User: The target is the HTH-type transcriptional regulator NmtR: MLHGDLTTAKKYFFSALSDETRLSILYALKENGGMCVNDICEATGKDQSLISHHMACLRNCGLVNTEKDGKFVVYSIKNELISQILDLSDKHVKEMFEGILSCEVVKNKRSS

The starting antibody Fv, numbered sequentially along each chain, is: VH: EVQLQESGPSLVKPSQTLSLTCSVTGVFSRFRILNWIRKFPGNKFEYMGYIRSSGSPNYNPSLKSRISFTRDTSKNQFYLKLNSVTTEDTATYYCAIPNRRIWGAGTTVTVSS VL: DVVMTQSPVSLPVSLGDQASISCRSSQSLFVFFGYTRLHWFLQKPGQSPKLLIYKVSNRASGVPDRFSGSGSGTDFTFKISRVEAEDLGVYFCFQQSSPPYTFGGGTKLEIK

Backbone model:
């Protein structure tokens, strides 16, 4: 383990954040604290199979934690660093709102 | 079921520190984000801020660093401290969980000489 | 800070009347994932506030369908189609879109 590709890891990390469903899950957790899957489905308006698929991605990418609480599996934001990234992104996006929504490169990222 | 109960002194003198406790019981209690809200005489509410399950607080800037939120995970208790109180801090103090679905009963604190 | 202005301050009604309460924000509230974080609470004398409407138009669990909410941007409305005695109290709007989160000044619903 003498080297790793931090650029690839960062690309995957930000790619995990760049999905509307995953963002809605993260913000539900950020606002409400720990939630079971049924609570997340209710908060996001998405069905359970879709939420479960995205939760696997979020967990594997280090964005959420899971814990058992009685008979429930509880999901939460991974740690304070993730919460801070979301908070900072909120500040920046609100300041640059029109510019970001007008960005052709981001809106057409698959067509580069 | 989730239950919230505020506790603390009903009377505090000016320039002292107000200390309140919110006790939380019920499902997912150790994972809760806890909000603090106060209601002044005259039906005026102020959102004071929240504390995340990690212990990380977020404060209303109007309270100008006079306020601190902490928690004790093992006791499922949340604490509010408000420094250097004045009579304008006289209010009913509530703790609440997200979406404001569940509020504590509130505790009335009077600040007077 | 976003100032939430409610009108009227006092709303006298007869039982069975419609009631309409306005809440206006000093700036447009951001839309998050297709919804605006604008909520309505009722506080009856001697009780804690109770959530009635969340995200502009969604009734909280157990809230009768005579209660409704609507609006977008800066202008939001809360309505009771037929006022009942148990509806009396003070109604508050609350924005959770732009920190610090702020409440309206309240509208007292009372019998004429």
């Amino acid at each position: 383990m003498l080297h790793g590709d931090l650029t690839t890891a960062k690309k995957y990390f930000f790619s995990a954040l760049s999905d509307e469903t995953r963002l809605s899950i993260l913000y539900a957790l950020k606002e409400n604290g720990g939630m079971c899957v049924n609570d997340i489905c209710e908060a996001t308006g998405k069905d359970q199979s879709l939420i479960s698929h995205h939760m696997a991605c979020l967990r594997n990418c280090g964005l959420v934690n899971t814990e058992k609480d009685g008979k429930f599996v509880v999901y939460s934001i991974k740690n304070e660093l993730i919460s801070q990234i979301l908070d900072l992104s909120d500040k920046h996006v609100k300041e640059m709102f029109e510019g970001i929504l007008s960005c052709e490169v981001v809106k057409n990222k698959r067509s580069s | 079921e989730v239950q919230l109960q505020e506790s603390g002194p009903s009377l505090v003198k000016p320039s002292q520190t107000l200390s309140l406790t919110c006790s939380v019981t019920g499902v997912f209690s150790r994972f809760r984000i806890l909000n603090w809200i106060r209601k002044f005489p005259g039906n005026k509410f102020e959102y004071m801020g929240y504390i995340r399950s990690s212990g990380s607080p977020n404060y209303n800037p109007s309270l100008k660093s006079r306020i601190s939120f902490t928690r004790d995970t093992s006791k499922n208790q949340f604490y509010l401290k408000l420094n250097s109180v004045t009579t304008e801090d006289t209010a009913t103090y509530y703790c609440a969980i997200p979406n404001r679905r569940i509020w504590g009963a509130g505790t009335t604190v009077t600040v007077s000489s | 800070d976003v100032v939430m202005t409610q009108s009227p301050v006092s709303l006298p009604v007869s039982l069975g009347d419609q009631a309409s309460i306005s809440c206006r924000s000093s700036q447009s509230l951001f839309v998050f994932f297709g919804y605006t974080r604008l909520h309505w609470f009722l506080q009856k004398p001697g009780q804690s506030p109770k959530l009635l409407i969340y995200k502009v138009s969604n009734r909280a669990s157990g809230v009768p369908d005579r209660f409704s909410g609507s609006g977008s941007g800066t202008d939001f409305t809360f309505k009771i189609s037929r006022v009942e005695a148990e509806d009396l109290g003070v109604y508050f709007c609350f924005q959770q879109s732009s920190p610090p989160y702020t409440f309206g000044g309240g509208t007292k619903l009372e019998i004429k």

Expert: All the structures and binding effects here are computed, and none is measured.

User: Tell me what light-chain Phe33→Tyr does to affinity for the target.

Expert: It lowers predicted affinity, so the starting design remains the reference. In CDR-L1, Phe33 packs against the target's helical Glu20, Leu23, Ser24 and Tyr27, whereas tyrosine only grazes Glu20 and Ser24. The added hydroxyl probably keeps the ring from settling there.

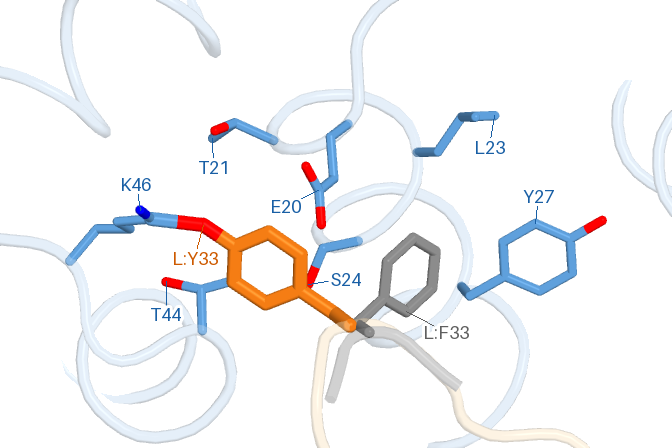
Light-chain Phe33→Tyr near target Glu20, Leu23, Ser24 and Tyr27, with the old side chain gray, the new one orange and target residues blue. Dashes in these pictures mark polar contacts in a single prediction; the text goes by what most predictions agree on, which may be fewer bonds.

User: Does light-chain Lys55→Glu reduce how well the binder holds onto the target?

Expert: Yes, the predicted hold drops sharply, and no reliable pose emerges. This CDR-L2 lysine only brushes target Ala43, too little to explain the loss. A negative charge may be unwelcome near the target's acidic residues.

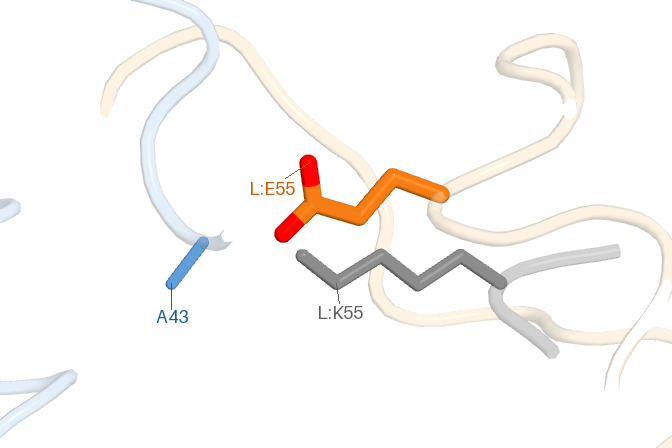
Light-chain Lys55→Glu with target Ala43.

User: Is the heavy-chain Phe28→Ser variant a weaker or stronger partner?

Expert: Weaker, the model suggests. In CDR-H1, Phe28 rests on target Cys36, Asp69, Phe72 and Val74, with a backbone hydrogen bond to Asp69. Serine keeps only a faint touch on Asp69 and seems too small and polar to cover this largely hydrophobic patch.

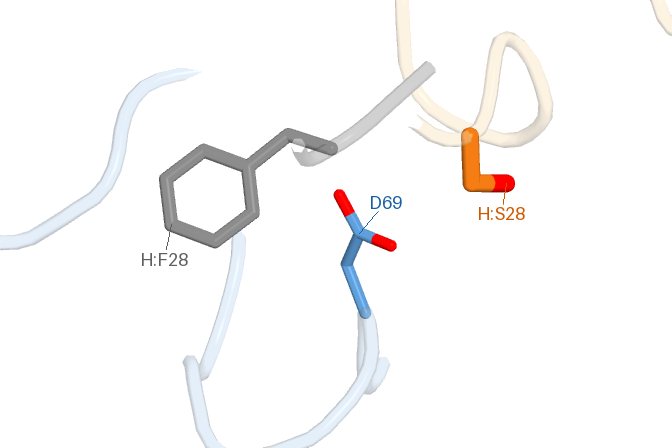
Heavy-chain Phe28→Ser with target Asp69, the old binder overlaid on the new pose.

User: What does heavy-chain Phe31→Gln do to affinity?

Expert: It greatly lowers predicted affinity. Phe31, also in CDR-H1, lies against the target's strand residues Glu67, Asp69 and Val74, and forms a backbone-to-backbone hydrogen bond with target Gly34. Glutamine yields no trustworthy pose, perhaps because a polar amide is a poor cover for Val74.

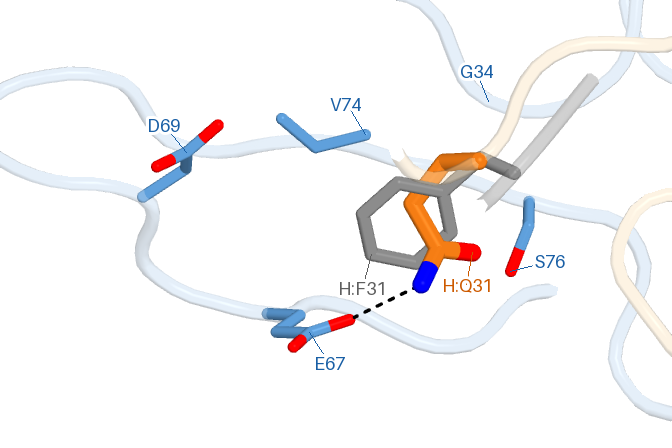
Heavy-chain Phe31→Gln near target Gly34, Glu67, Asp69 and Val74.

User: Does heavy-chain Ile33→Leu loosen the hold?

Expert: Yes, the modelled hold is reduced. In CDR-H1, Ile33 packs on target Glu31, Asn32 and Gly33. Leucine loses Glu31, as does heavy-chain Pro98, and heavy-chain Asn99 trades its hydrogen bond to target Asn32 for simple packing. The different branching may fit this polar stretch less well.

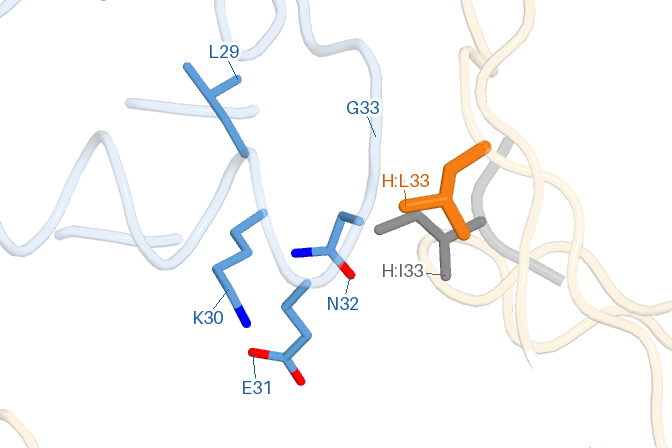
Heavy-chain Ile33→Leu beside target Glu31, Asn32 and Gly33.

User: Is the heavy-chain Phe28→Asn variant weaker or stronger?

Expert: Weaker, by prediction. Like serine, asparagine gives up target Cys36, Phe72 and Val74 and scarcely reaches Asp69. Together, the two substitutions suggest that this patch needs a large nonpolar side chain.

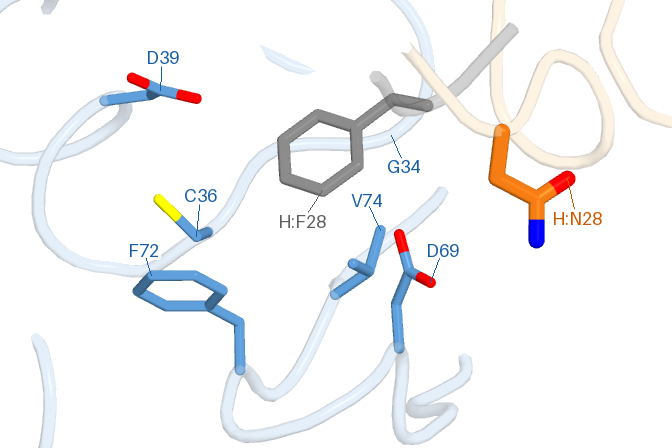
Heavy-chain Phe28→Asn near target Cys36, Asp69, Phe72 and Val74.

User: Tell me what heavy-chain Phe31→Ser does to affinity.

Expert: Computed affinity falls steeply, and the pose becomes uncertain. Serine retains the backbone groups that could bond to target Gly34, but has little to lay against Glu67, Asp69 and Val74. As with glutamine, lost hydrophobic packing is the likely cause.

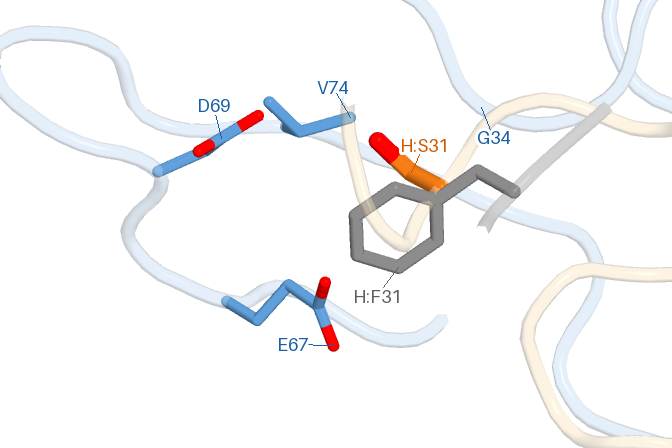
Heavy-chain Phe31→Ser near target Gly34, Glu67, Asp69 and Val74.

User: Does heavy-chain Arg52→Thr reduce the hold?

Expert: No, the predicted hold is about the same, and the reference stays. In CDR-H2, Arg52 forms salt bridges with target Glu80 and Asp87 but sits near the like-charged Lys30. Threonine makes no lasting contact, so losing attraction and repulsion together may roughly cancel out.

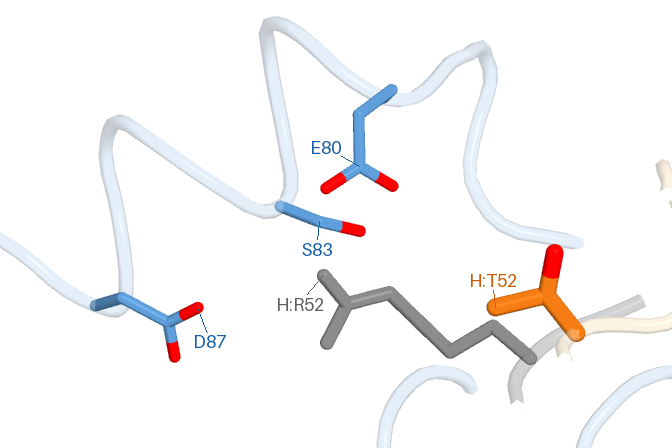
Heavy-chain Arg52→Thr with target Glu80, Ser83 and Asp87.

User: Is the heavy-chain Val27→Ile variant a weaker or stronger partner?

Expert: Much weaker in the prediction, with no dependable pose. Val27 in CDR-H1 packs on target Phe72. One extra carbon might crowd the loop, but that contact doesn't explain so large a drop.

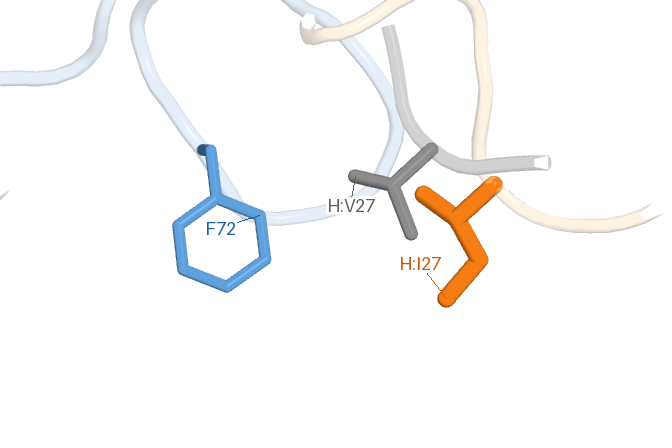
Heavy-chain Val27→Ile with target Phe72.

User: What does heavy-chain Arg52→Tyr do to affinity?

Expert: It lowers predicted affinity severely and leaves the pose unresolved. Threonine shows that the salt bridges to target Glu80 and Asp87 are dispensable, so the likelier trouble is fitting a rigid, bulky ring among these charged residues.

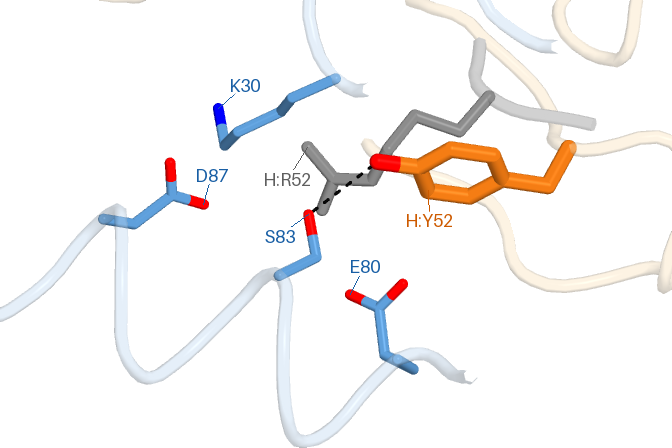
Heavy-chain Arg52→Tyr near target Lys30, Glu80, Ser83 and Asp87.

User: Does heavy-chain Arg30→Phe weaken the hold?

Expert: Yes, the computed hold is far weaker, and no convincing pose is found. In CDR-H1, Arg30 makes a salt bridge with target Glu67 and a hydrogen bond to the backbone of Lys68. Phenylalanine's side chain can supply neither, which probably accounts for the loss.

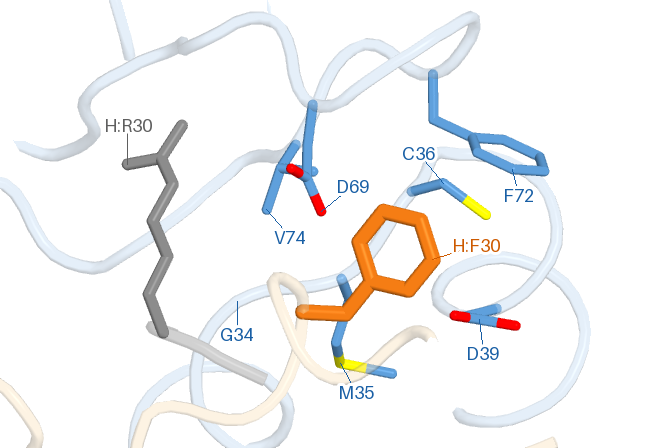
Heavy-chain Arg30→Phe overlaid on the earlier design's pose, with target Cys36, Asp39, Asp69, Phe72 and Val74.

User: Is the heavy-chain Arg30→Asp variant weaker or stronger?

Expert: Far weaker, as modelled, again without a credible pose. Aspartate brings a negative charge toward target Glu67 and Asp69. Since neutral phenylalanine also fares badly, losing arginine may matter as much as any repulsion.

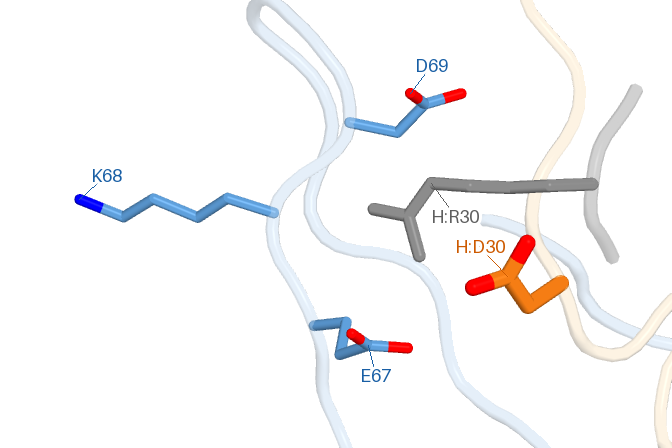
Heavy-chain Arg30→Asp overlaid on the earlier design's pose, with target Glu67, Lys68 and Asp69.

User: Tell me what light-chain Phe32→Lys does to affinity.

Expert: It cuts predicted affinity drastically, and the binder cannot be placed with confidence. Phe32 has no consistent target contact in the reference, so the contacts offer no explanation. The ring may help shape CDR-L1.

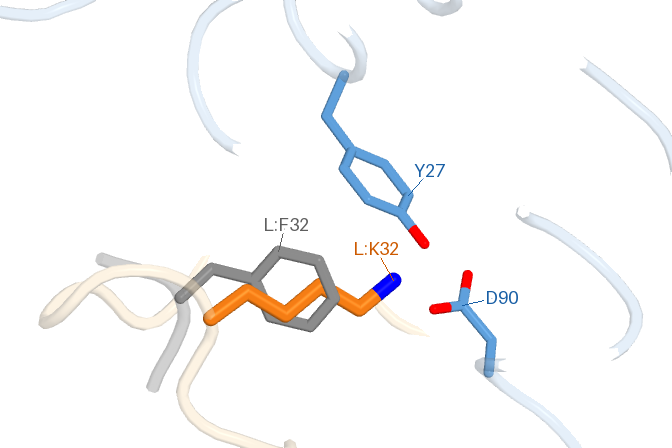
Light-chain Phe32→Lys with target Tyr27 and Asp90.

User: Does light-chain Ser97→Asp reduce the hold?

Expert: No, the predicted hold becomes firmer, and this design becomes the reference. Both residues at this CDR-L3 position make a backbone hydrogen bond to target Lys94, while heavy-chain Phe28 loses its packing on target Asp69. The contacts don't explain the gain, though a negative charge near that lysine plausibly helps.

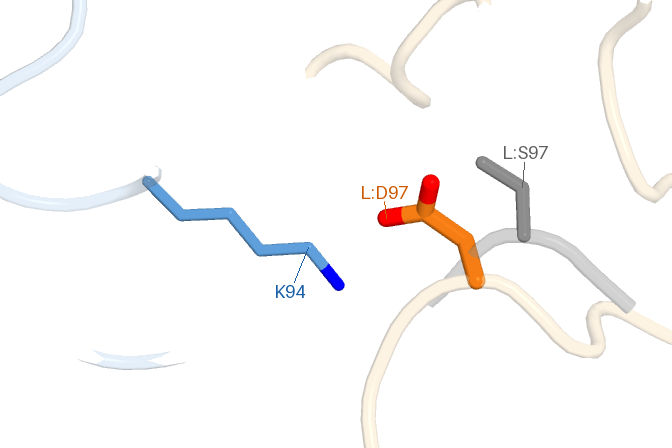
Light-chain Ser97→Asp with target Lys94.

User: Is the variant that adds light-chain Pro99→Lys weaker or stronger?

Expert: Apparently neither, by prediction, so proline stays. Pro99 in CDR-L3 has no persistent target contact. Lysine forms a salt bridge with target Asp87, and light-chain Asp97 gains one with target Lys94. However, the new charge lies near target Lys30, which may offset the benefit.

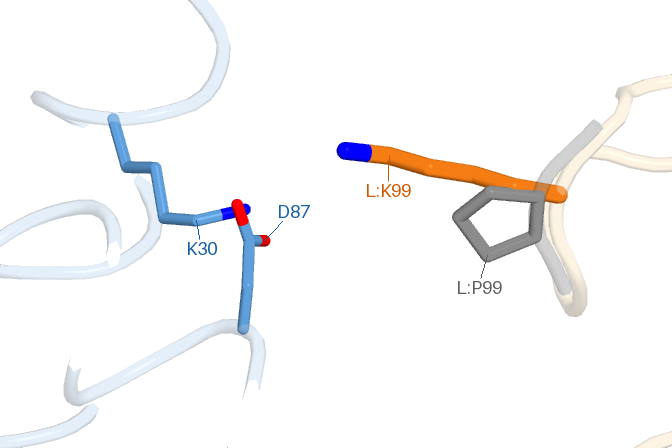
Light-chain Pro99→Lys with target Lys30 and Asp87.

User: What does heavy-chain Ile33→Asn do to affinity?

Expert: It raises predicted affinity, and the new reference carries it alongside light-chain Asp97. Isoleucine only packs against target Glu31, Asn32 and Gly33. Asparagine hydrogen-bonds to the backbone of target Lys30 and Glu31, packs on Asn32 and bonds to it backbone to backbone. Light-chain Gln96 also gains a hydrogen bond to target Glu31. This exposed backbone seems to suit an amide better than either isoleucine or leucine.

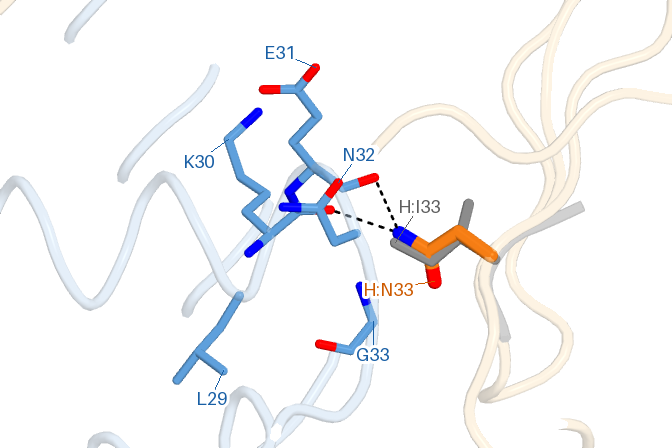
Heavy-chain Ile33→Asn beside target Lys30, Glu31, Asn32 and Gly33.

User: Does heavy-chain Phe31→Leu loosen the hold?

Expert: No, the modelled hold is essentially unaffected, and the reference keeps phenylalanine. Leucine preserves the backbone bond to target Gly34 and the packing on Val74, but no longer packs on Gly34, Glu67 or Asp69. Heavy-chain Arg30 also loses a salt bridge to target Asp69. Set against glutamine and serine, this suggests that hydrophobic contact with Val74 matters more than an aromatic ring.

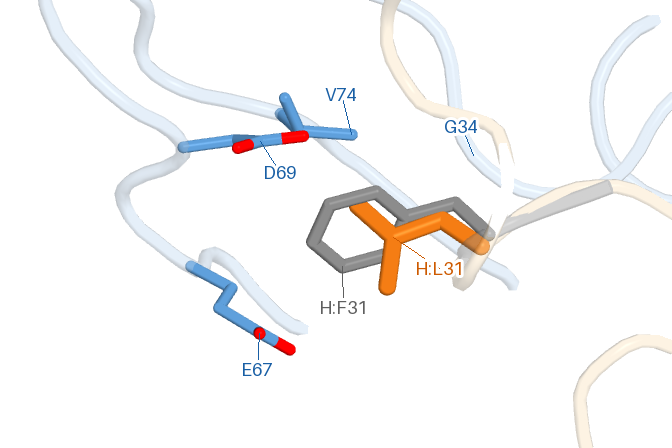
Heavy-chain Phe31→Leu near target Gly34, Glu67, Asp69 and Val74.

User: On this reference, is the light-chain Pro99→Lys variant weaker or stronger?

Expert: Again neither, the prediction suggests, so it is not kept. Lysine reaches target Asp87 where proline makes no stable contact, this time without approaching Lys30. Repulsion alone therefore seems insufficient to explain the flat result, and the salt bridge may simply be worth little.

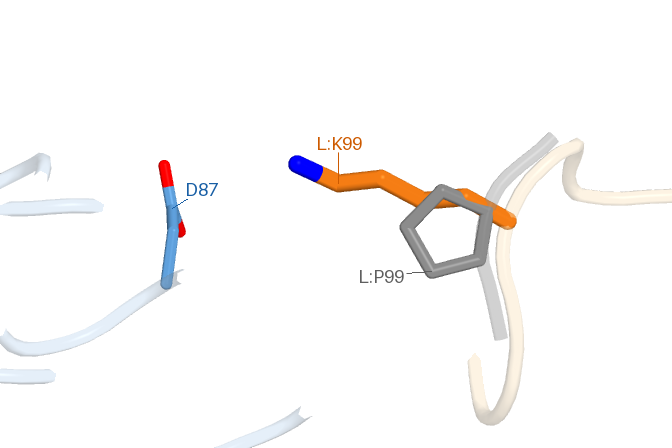
Light-chain Pro99→Lys with target Asp87.

User: Which design is best overall?

Expert: The one carrying light-chain Ser97→Asp/heavy-chain Ile33→Asn. It is predicted to bind far better than the start, with a confidently modelled interface.

Its sequence is: VH: EVQLQESGPSLVKPSQTLSLTCSVTGVFSRFRNLNWIRKFPGNKFEYMGYIRSSGSPNYNPSLKSRISFTRDTSKNQFYLKLNSVTTEDTATYYCAIPNRRIWGAGTTVTVSS VL: DVVMTQSPVSLPVSLGDQASISCRSSQSLFVFFGYTRLHWFLQKPGQSPKLLIYKVSNRASGVPDRFSGSGSGTDFTFKISRVEAEDLGVYFCFQQDSPPYTFGGGTKLEIK

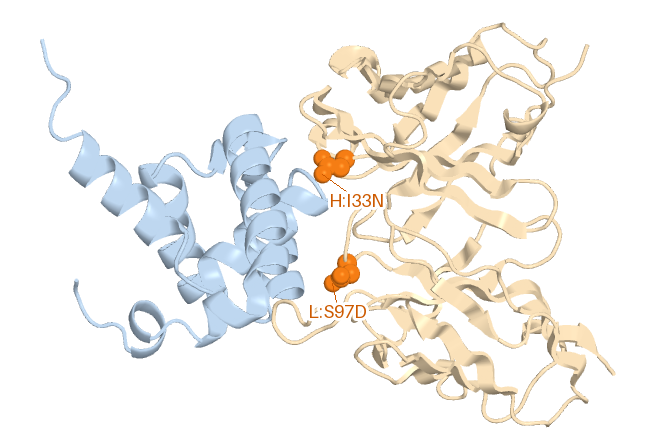
The whole final complex, with the target pale blue, the binder pale orange and the side chains that differ from the start as orange spheres.

User: What does this target want from a binder?

Expert: The predictions favor a CDR-H1 that combines nonpolar packing with well-placed polar groups. Heavy-chain Phe28 covers target Cys36, Phe72 and Val74, and phenylalanine or leucine at heavy-chain 31 covers Val74. Heavy-chain Arg30 pairs with target Glu67 and Asp69, while heavy-chain Asn33 bonds to the target backbone from Lys30 to Asn32.

On the light chain, they favor Phe33 against the target's Leu23 and Tyr27, Phe32, which also meets Tyr27 in the final model, and Asp97 near target Lys94. Salt bridges to target Asp87 appear to add little.

They disfavor polar replacements at heavy-chain 28 and 31, losing heavy-chain Arg30, and extra bulk such as heavy-chain Ile27 or light-chain Tyr33. Heavy-chain Tyr52 and light-chain Lys32 or Glu55 are also best avoided, since even positions with weak or dispensable contacts can carry large predicted penalties.